# Changing a minibinder against an HPF/RaiA family protein

The target is an HPF/RaiA family ribosome-associated protein from Lapillicoccus sp., or possibly one domain of it: MNVRVHTDHTIEGHDAMTARVASEVESVLAPHERRLTVVEVHLSDESSGQHSGSDQRCLIEAVLSGQEPAIASHDAGSLDDAVSGAAHKLERVLQSRLGQRGNHRAHSRG

The starting design is a minibinder of 92 residues: QSEAEWVRALLERLERRYGRAFYRPFRRLRRMYRRYERTGDERLLRRAKRELFRLRFRIHDYYRRLRGGGGDDEEEEEEAAEARRARRRRRQ

Computed backbone of the complex, before any changes:
Amino acid sequence: MNVRVHTDHTIEGHDAMTARVASEVESVLAPHERRLTVVEVHLSDESSGQHSGSDQRCLIEAVLSGQEPAIASHDAGSLDDAVSGAAHKLERVLQSRLGQRGNHRAHSRG
Amino acid sequence: QSEAEWVRALLERLERRYGRAFYRPFRRLRRMYRRYERTGDERLLRRAKRELFRLRFRIHDYYRRLRGGGGDDEEEEEEAAEARRARRRRRQ
């Protein structure tokens, strides 16, 4: 899977941060790696806006072959929490889709 | 893939899903991207990417407000479903 991290402010000076974010998202979504082509991660810092409390936003869109994209987001007081929340929500969405498609037989027989 | 191809692909995917509700922003972005293709002006690509990024969150916020906000596991699949419901209500 190819994880791309996008921010709304700066491109420079965020290399270490974007690498850490991509690594976290890859780690959480690893069970679904073969189903994913691209994962778009959007990070926004709303501290200059009108939002209160949860200033960091993460929106993740996972592109699947032959399916609608899976989308999850999370707002939090820190970047790491926003990323972790969105990634885990997205993993649960992907897991739920497998249950709906009747994938239970493959895992239970091992 | 190049950044330009990625921006174009993302723009097309989002416009297909949300273009009826966000017609003018997507039209502006599409024209800006085509101008980039004609001129090779990388400032247009960077601007298109930035504006597409902001539009993505604007779309997300719009549908989140229609649902009244929430943190459910299926919240994000509901974004697409809410967009479909909004189109149906508007036509009915």

The site lies mostly on the target's strands. Binder helix 3 crosses target His6, His42, Ser44 and Leu59, while helix 1 reaches target Arg4, Glu40 and Pro69. An acidic binder loop passes target Ile71 and Arg92. All structures and binding effects here come from computational prediction, with no laboratory measurement. Each round makes one change to the running best, initially the starting design.

## 1. Alanine 9 to glutamate

Binder Ala9, in helix 1, has no consistent contact with the target. With glutamate the design is predicted to bind better and becomes the running best. The longer, acidic side chain forms a salt bridge with target Arg4, the likely source of the gain. Binder Leu10 also picks up target His6, and binder Phe53 reaches target Ser44.

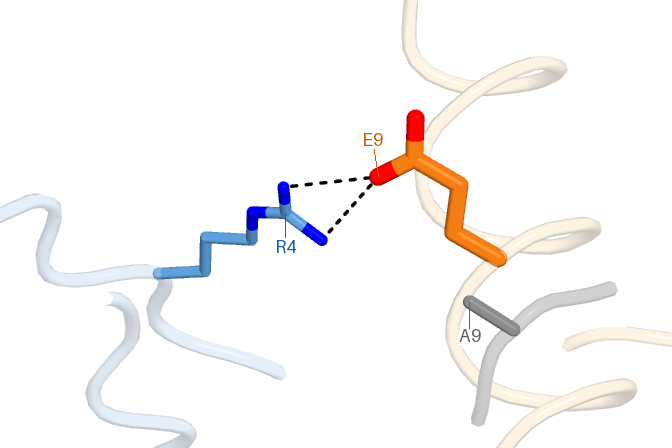
Alanine 9 to glutamate beside target Arg4, with the old side chain gray, the new one orange and target residues blue. Only one of the repeated predictions is pictured each time, with dashes for its possible hydrogen bonds; some don't hold up in repeat predictions, and the text doesn't count them.

## 2. Alanine 80 to proline

Ala80, in a binder loop, rests against target Pro69. Proline is computed to be favorable and is kept. It makes no lasting contact itself, but binder Glu78 settles against target Ile71, while contacts with target His6, Ala72 and Val93 are lost. Proline may restrain the loop usefully, though the contacts alone do not explain the gain.

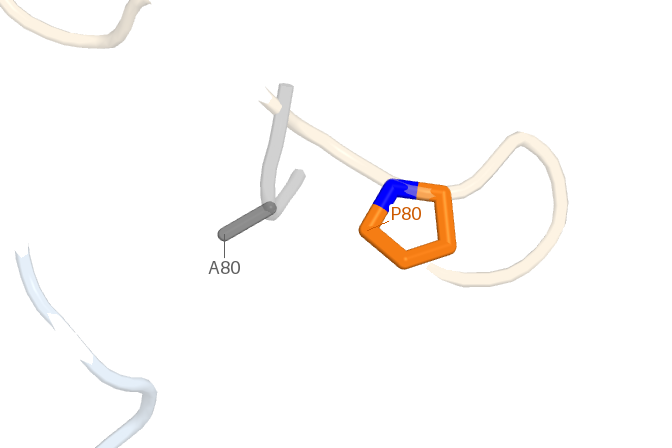
Alanine 80 to proline, with the old binder laid onto the new pose.

## 3. Glutamate 75 to aspartate

Binder loop residue Glu75 only grazes target Val93. Shortening it leaves predicted binding about the same, so the running best stands. Aspartate brushes the same valine, and a salt bridge from binder Arg50 to target Asp8 disappears without evident cost.

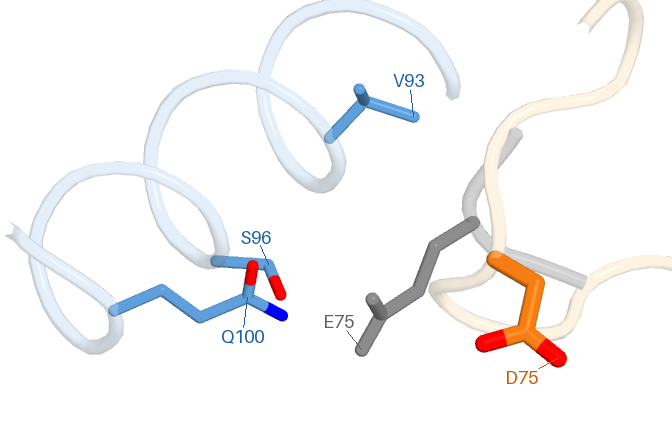
Glutamate 75 to aspartate near target Val93, Ser96 and Gln100.

## 4. Glutamine 1 to proline

Gln1, at the binder's amino terminus, has no regular partner on the target. The change is predicted to be harmless but is not kept. Proline finds no partner either, so there is apparently little to gain or lose.

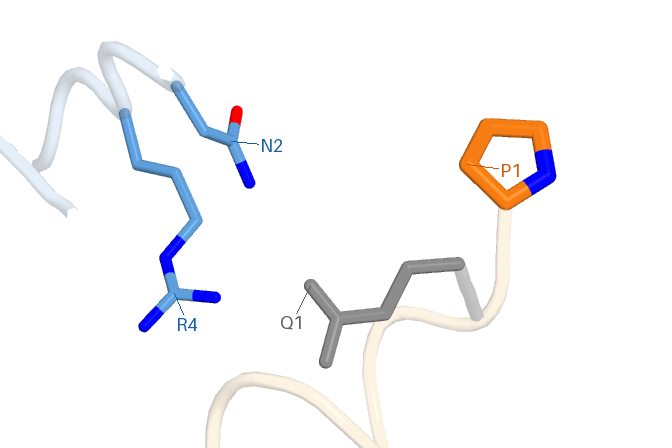
Glutamine 1 to proline near target Asn2 and Arg4.

## 5. Leucine 10 to isoleucine

Binder Leu10, in helix 1, lies against target Glu40. Its isomer is computed to be neutral, and leucine stays. Isoleucine meets the same residue, suggesting that either branching pattern fits.

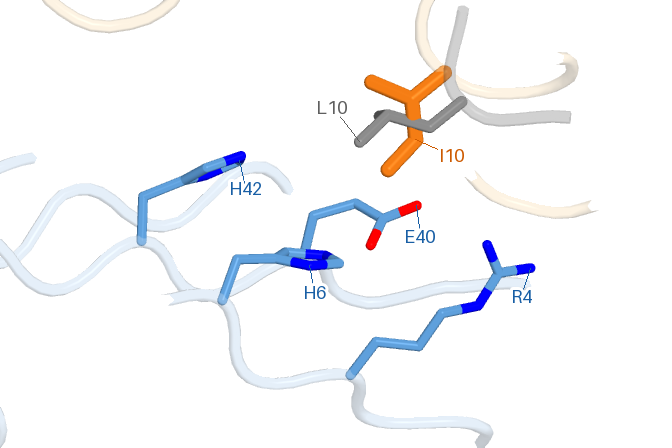
Leucine 10 to isoleucine among target Arg4, His6, Glu40 and His42.

## 6. Phenylalanine 57 to tyrosine

From helix 3, binder Phe57 nestles among target His42, Ser44, Arg57 and Leu59. The tyrosine variant is predicted to bind far worse and is dropped. Tyrosine hydrogen-bonds to the backbone of target His42 and Leu59, and the binder shifts, losing contacts with target Arg4, Glu40 and Asp8. Satisfying the added hydroxyl seems to cost the fit elsewhere.

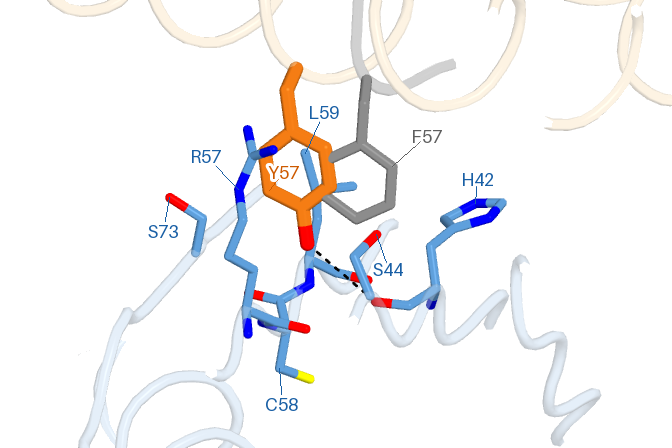
Phenylalanine 57 to tyrosine among target His42, Ser44, Arg57 and Leu59.

## 7. Phenylalanine 57 to aspartate

The same binder ring, seated on the patch around target His42 and Leu59, now gives way to a small acid. This is computed to be strongly unfavorable, and phenylalanine stays. No reliable pose emerges, so there are no contacts to read. Together, the two substitutions suggest that this patch prefers a wholly nonpolar side chain.

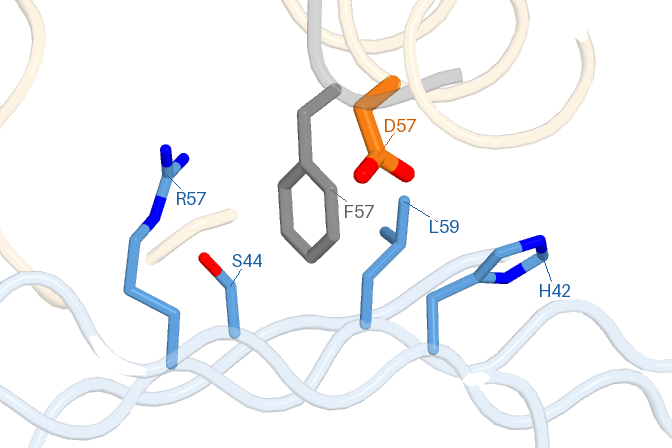
Phenylalanine 57 to aspartate, laid onto the earlier pose beside target His42, Ser44, Arg57 and Leu59.

## 8. Glutamate 76 to histidine

In the running best, binder loop residue Glu76 forms a salt bridge with target Arg97. Histidine makes little difference to predicted binding and is not adopted. It holds no target residue, so the bridge probably contributes little, as is common for charge pairs on flexible loops.

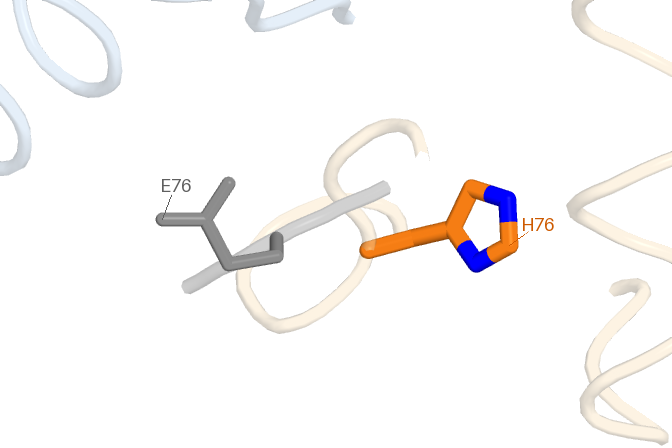
Glutamate 76 to histidine, with the old binder superposed on the new pose.

## 9. Tryptophan 6 to tyrosine

Binder Trp6, in helix 1, leans on target Arg4 and His6. Tyrosine is predicted to be very harmful and is discarded. It keeps target His6 but leaves Arg4 and hydrogen-bonds to His42. The binder shifts, gaining some contacts while losing others with target Glu40, Asp8 and Leu43. As in round 6, a new hydrogen bond may draw the binder into a poorer position.

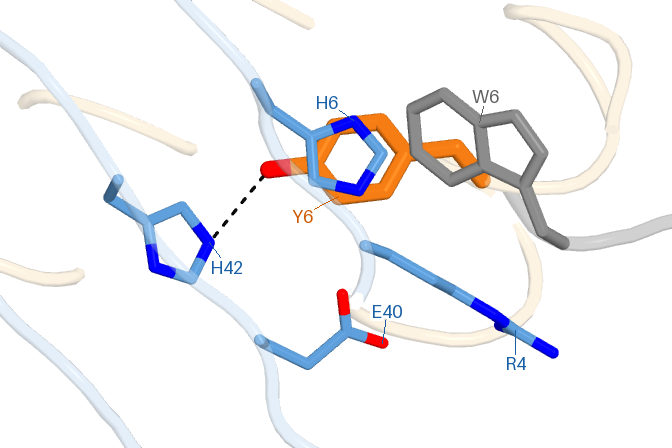
Tryptophan 6 to tyrosine among target Arg4, His6, Glu40 and His42.

## 10. Phenylalanine 53 to valine

Binder Phe53, in helix 3, spans two target stretches, His6 to Asp8 and His42 to Ser44. The valine variant is predicted to bind better and becomes the running best. Valine touches only the first stretch. Binder Arg54 gains a hydrogen bond to the backbone of target Asp8, binder Arg50 trades its salt bridge with that residue for packing, and binder Leu10 regains target His6. The smaller side chain plausibly lets its neighbors seat better.

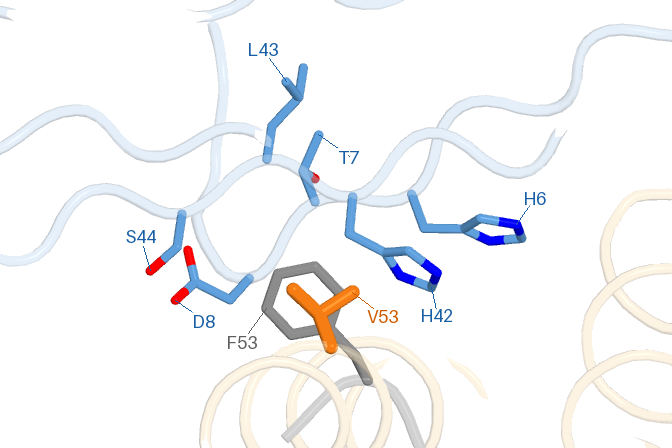
Phenylalanine 53 to valine beside target His6 to Asp8 and His42 to Ser44.

## 11. Glutamine 1 to proline

Binder Gln1 now hydrogen-bonds to target Arg4. This time the proline variant is predicted to bind worse, and glutamine stays. Proline only skims that arginine, and binder Arg54 loses its salt bridge with target Asp8. The likely difference from round 4 is that glutamine now has a bond to lose.

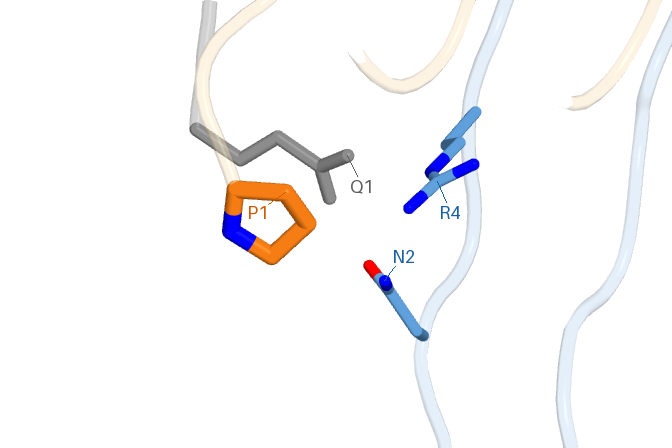
Glutamine 1 to proline beside target Asn2 and Arg4.

## 12. Arginine 20 to alanine

Binder Arg20, in helix 1, does not reliably touch the target. Trimming it is predicted to be harmless, though the change is not kept. Alanine is equally uninvolved, as expected outside the interface.

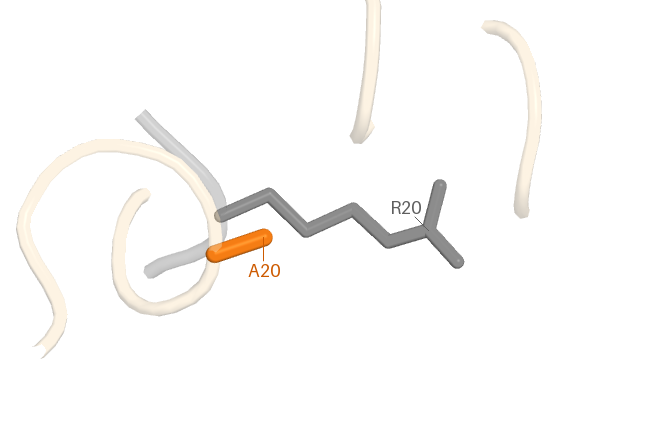
Arginine 20 to alanine, with no target residue close enough to draw.

## 13. Tryptophan 6 to glutamine

Binder Trp6 now rests on target Arg4 alone. Glutamine is computed to be neutral, and tryptophan remains. Unlike tyrosine, glutamine stays against that arginine, so the contact may matter more than an aromatic ring. The comparison is imperfect, since tyrosine is tried before binder position 53 changes.

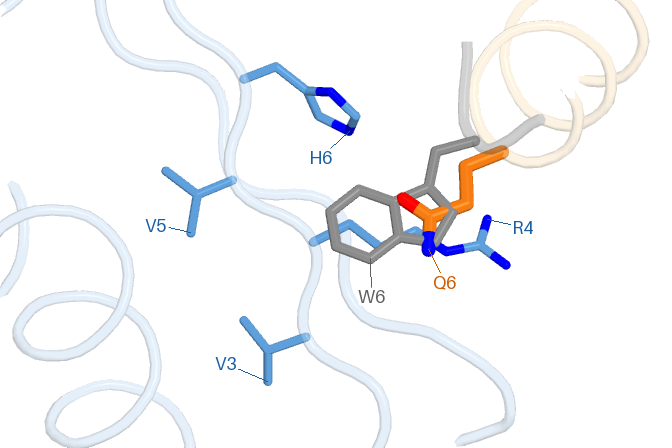
Tryptophan 6 to glutamine along target Val3, Arg4, Val5 and His6.

## 14. Glutamate 75 to aspartate

Binder Glu75 still makes only glancing contact with target Val93. Predicted binding again holds level, and the change is set aside. Aspartate now forms a salt bridge with target Lys89, perhaps too exposed to water to add much.

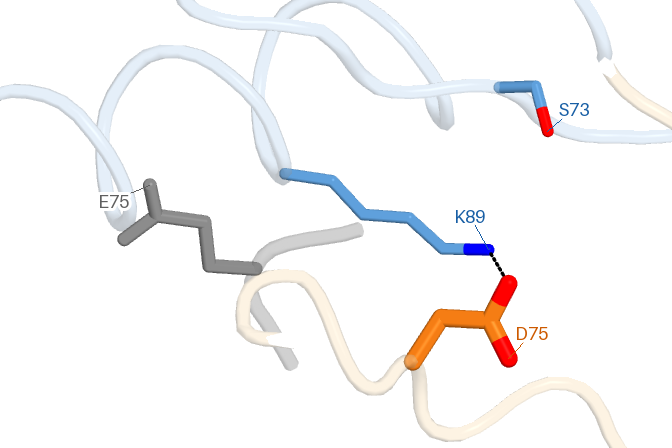
Glutamate 75 to aspartate near target Ser73 and Lys89, with the old binder laid onto the new pose.

## 15. Glutamate 78 to glutamine

Binder loop residue Glu78 sits against target Ile71. Removing its charge has no clear computed effect, so glutamate stays. Glutamine lets go of the isoleucine while binder Glu76 pairs with target Lys89, suggesting that the loop can exchange one modest contact for another.

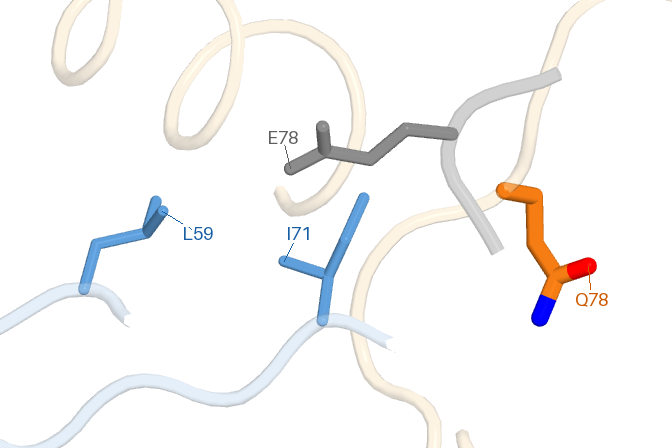
Glutamate 78 to glutamine near target Leu59 and Ile71.

## 16. Arginine 64 to lysine

Binder Arg64, in helix 3, lies close to another positive charge, target Arg57. The lysine variant is predicted to bind about as well and is not retained. Lysine stays clear of the target, but binder Arg54 loses its hydrogen bond to the backbone of target Asp8, possibly offsetting any relief from repulsion.

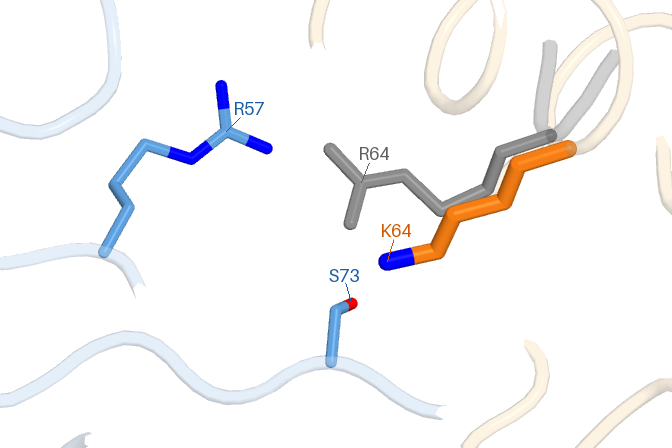
Arginine 64 to lysine near target Arg57 and Ser73.

## 17. Aspartate 73 to glutamate

Binder loop residue Asp73, paired with target Arg92 at the start, now has no stable partner. Lengthening it is computed to be neutral, leaving the running best unchanged. The extra reach evidently brings no new contact.

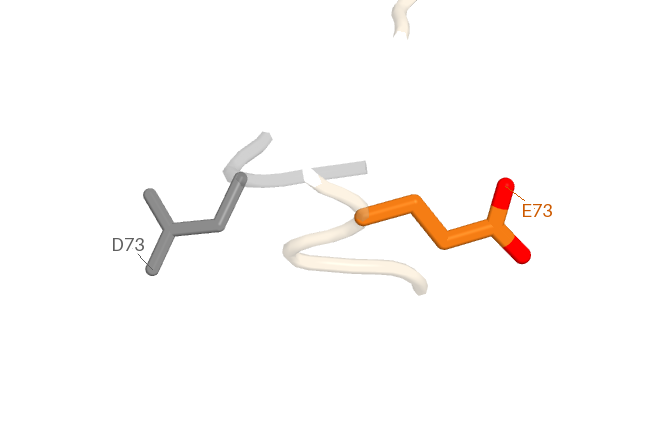
Aspartate 73 to glutamate, with the old binder overlaid on the new pose.

## 18. Arginine 54 to lysine

Binder Arg54, in helix 3, holds target Asp8 through packing, a salt bridge and a hydrogen bond to its backbone. Lysine is predicted to be harmless but is not carried forward. It keeps the packing and the bridge, so the hydrogen bond appears dispensable.

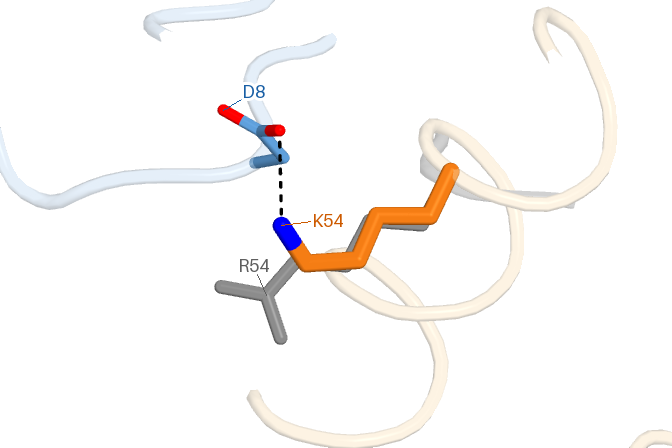
Arginine 54 to lysine beside target Asp8.

## The final design and what the target wants

The overall best combines alanine 9 to glutamate, alanine 80 to proline and phenylalanine 53 to valine. It is predicted to bind far better than the start, with a confidently modelled interface.

Its sequence is: QSEAEWVRELLERLERRYGRAFYRPFRRLRRMYRRYERTGDERLLRRAKRELVRLRFRIHDYYRRLRGGGGDDEEEEEEPAEARRARRRRRQ

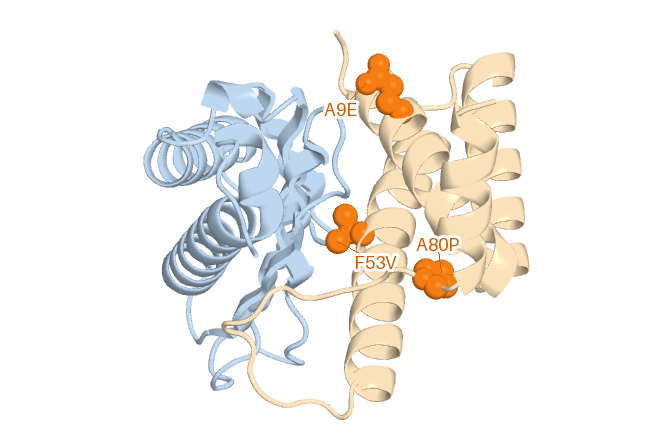
The final complex, with the target pale blue, the binder pale orange and side chains that differ from the start as orange spheres.

On binder helix 3, the predictions favor a nonpolar phenylalanine at 57 against target His42 and Leu59, and a compact valine at 53. Either arginine or lysine at 54 can face target Asp8. Binder Arg56, His60 and Asp61 meet target Glu61, Ser73 and Arg57 respectively, although no round tests them.

Around target Arg4, the predictions favor binder glutamate at 9, a hydrogen-bonding glutamine at 1, and tryptophan or glutamine at 6. Leucine and isoleucine both suit binder position 10. In the acidic loop, proline at 80 is predicted to be helpful, while the individual acids tested matter little.

The predictions disfavor tyrosine or aspartate at binder position 57, tyrosine at 6, and proline at 1 once that residue engages the target. Overall, they favor side chains that keep both helices seated on the strands over those that gain a hydrogen bond while displacing the binder.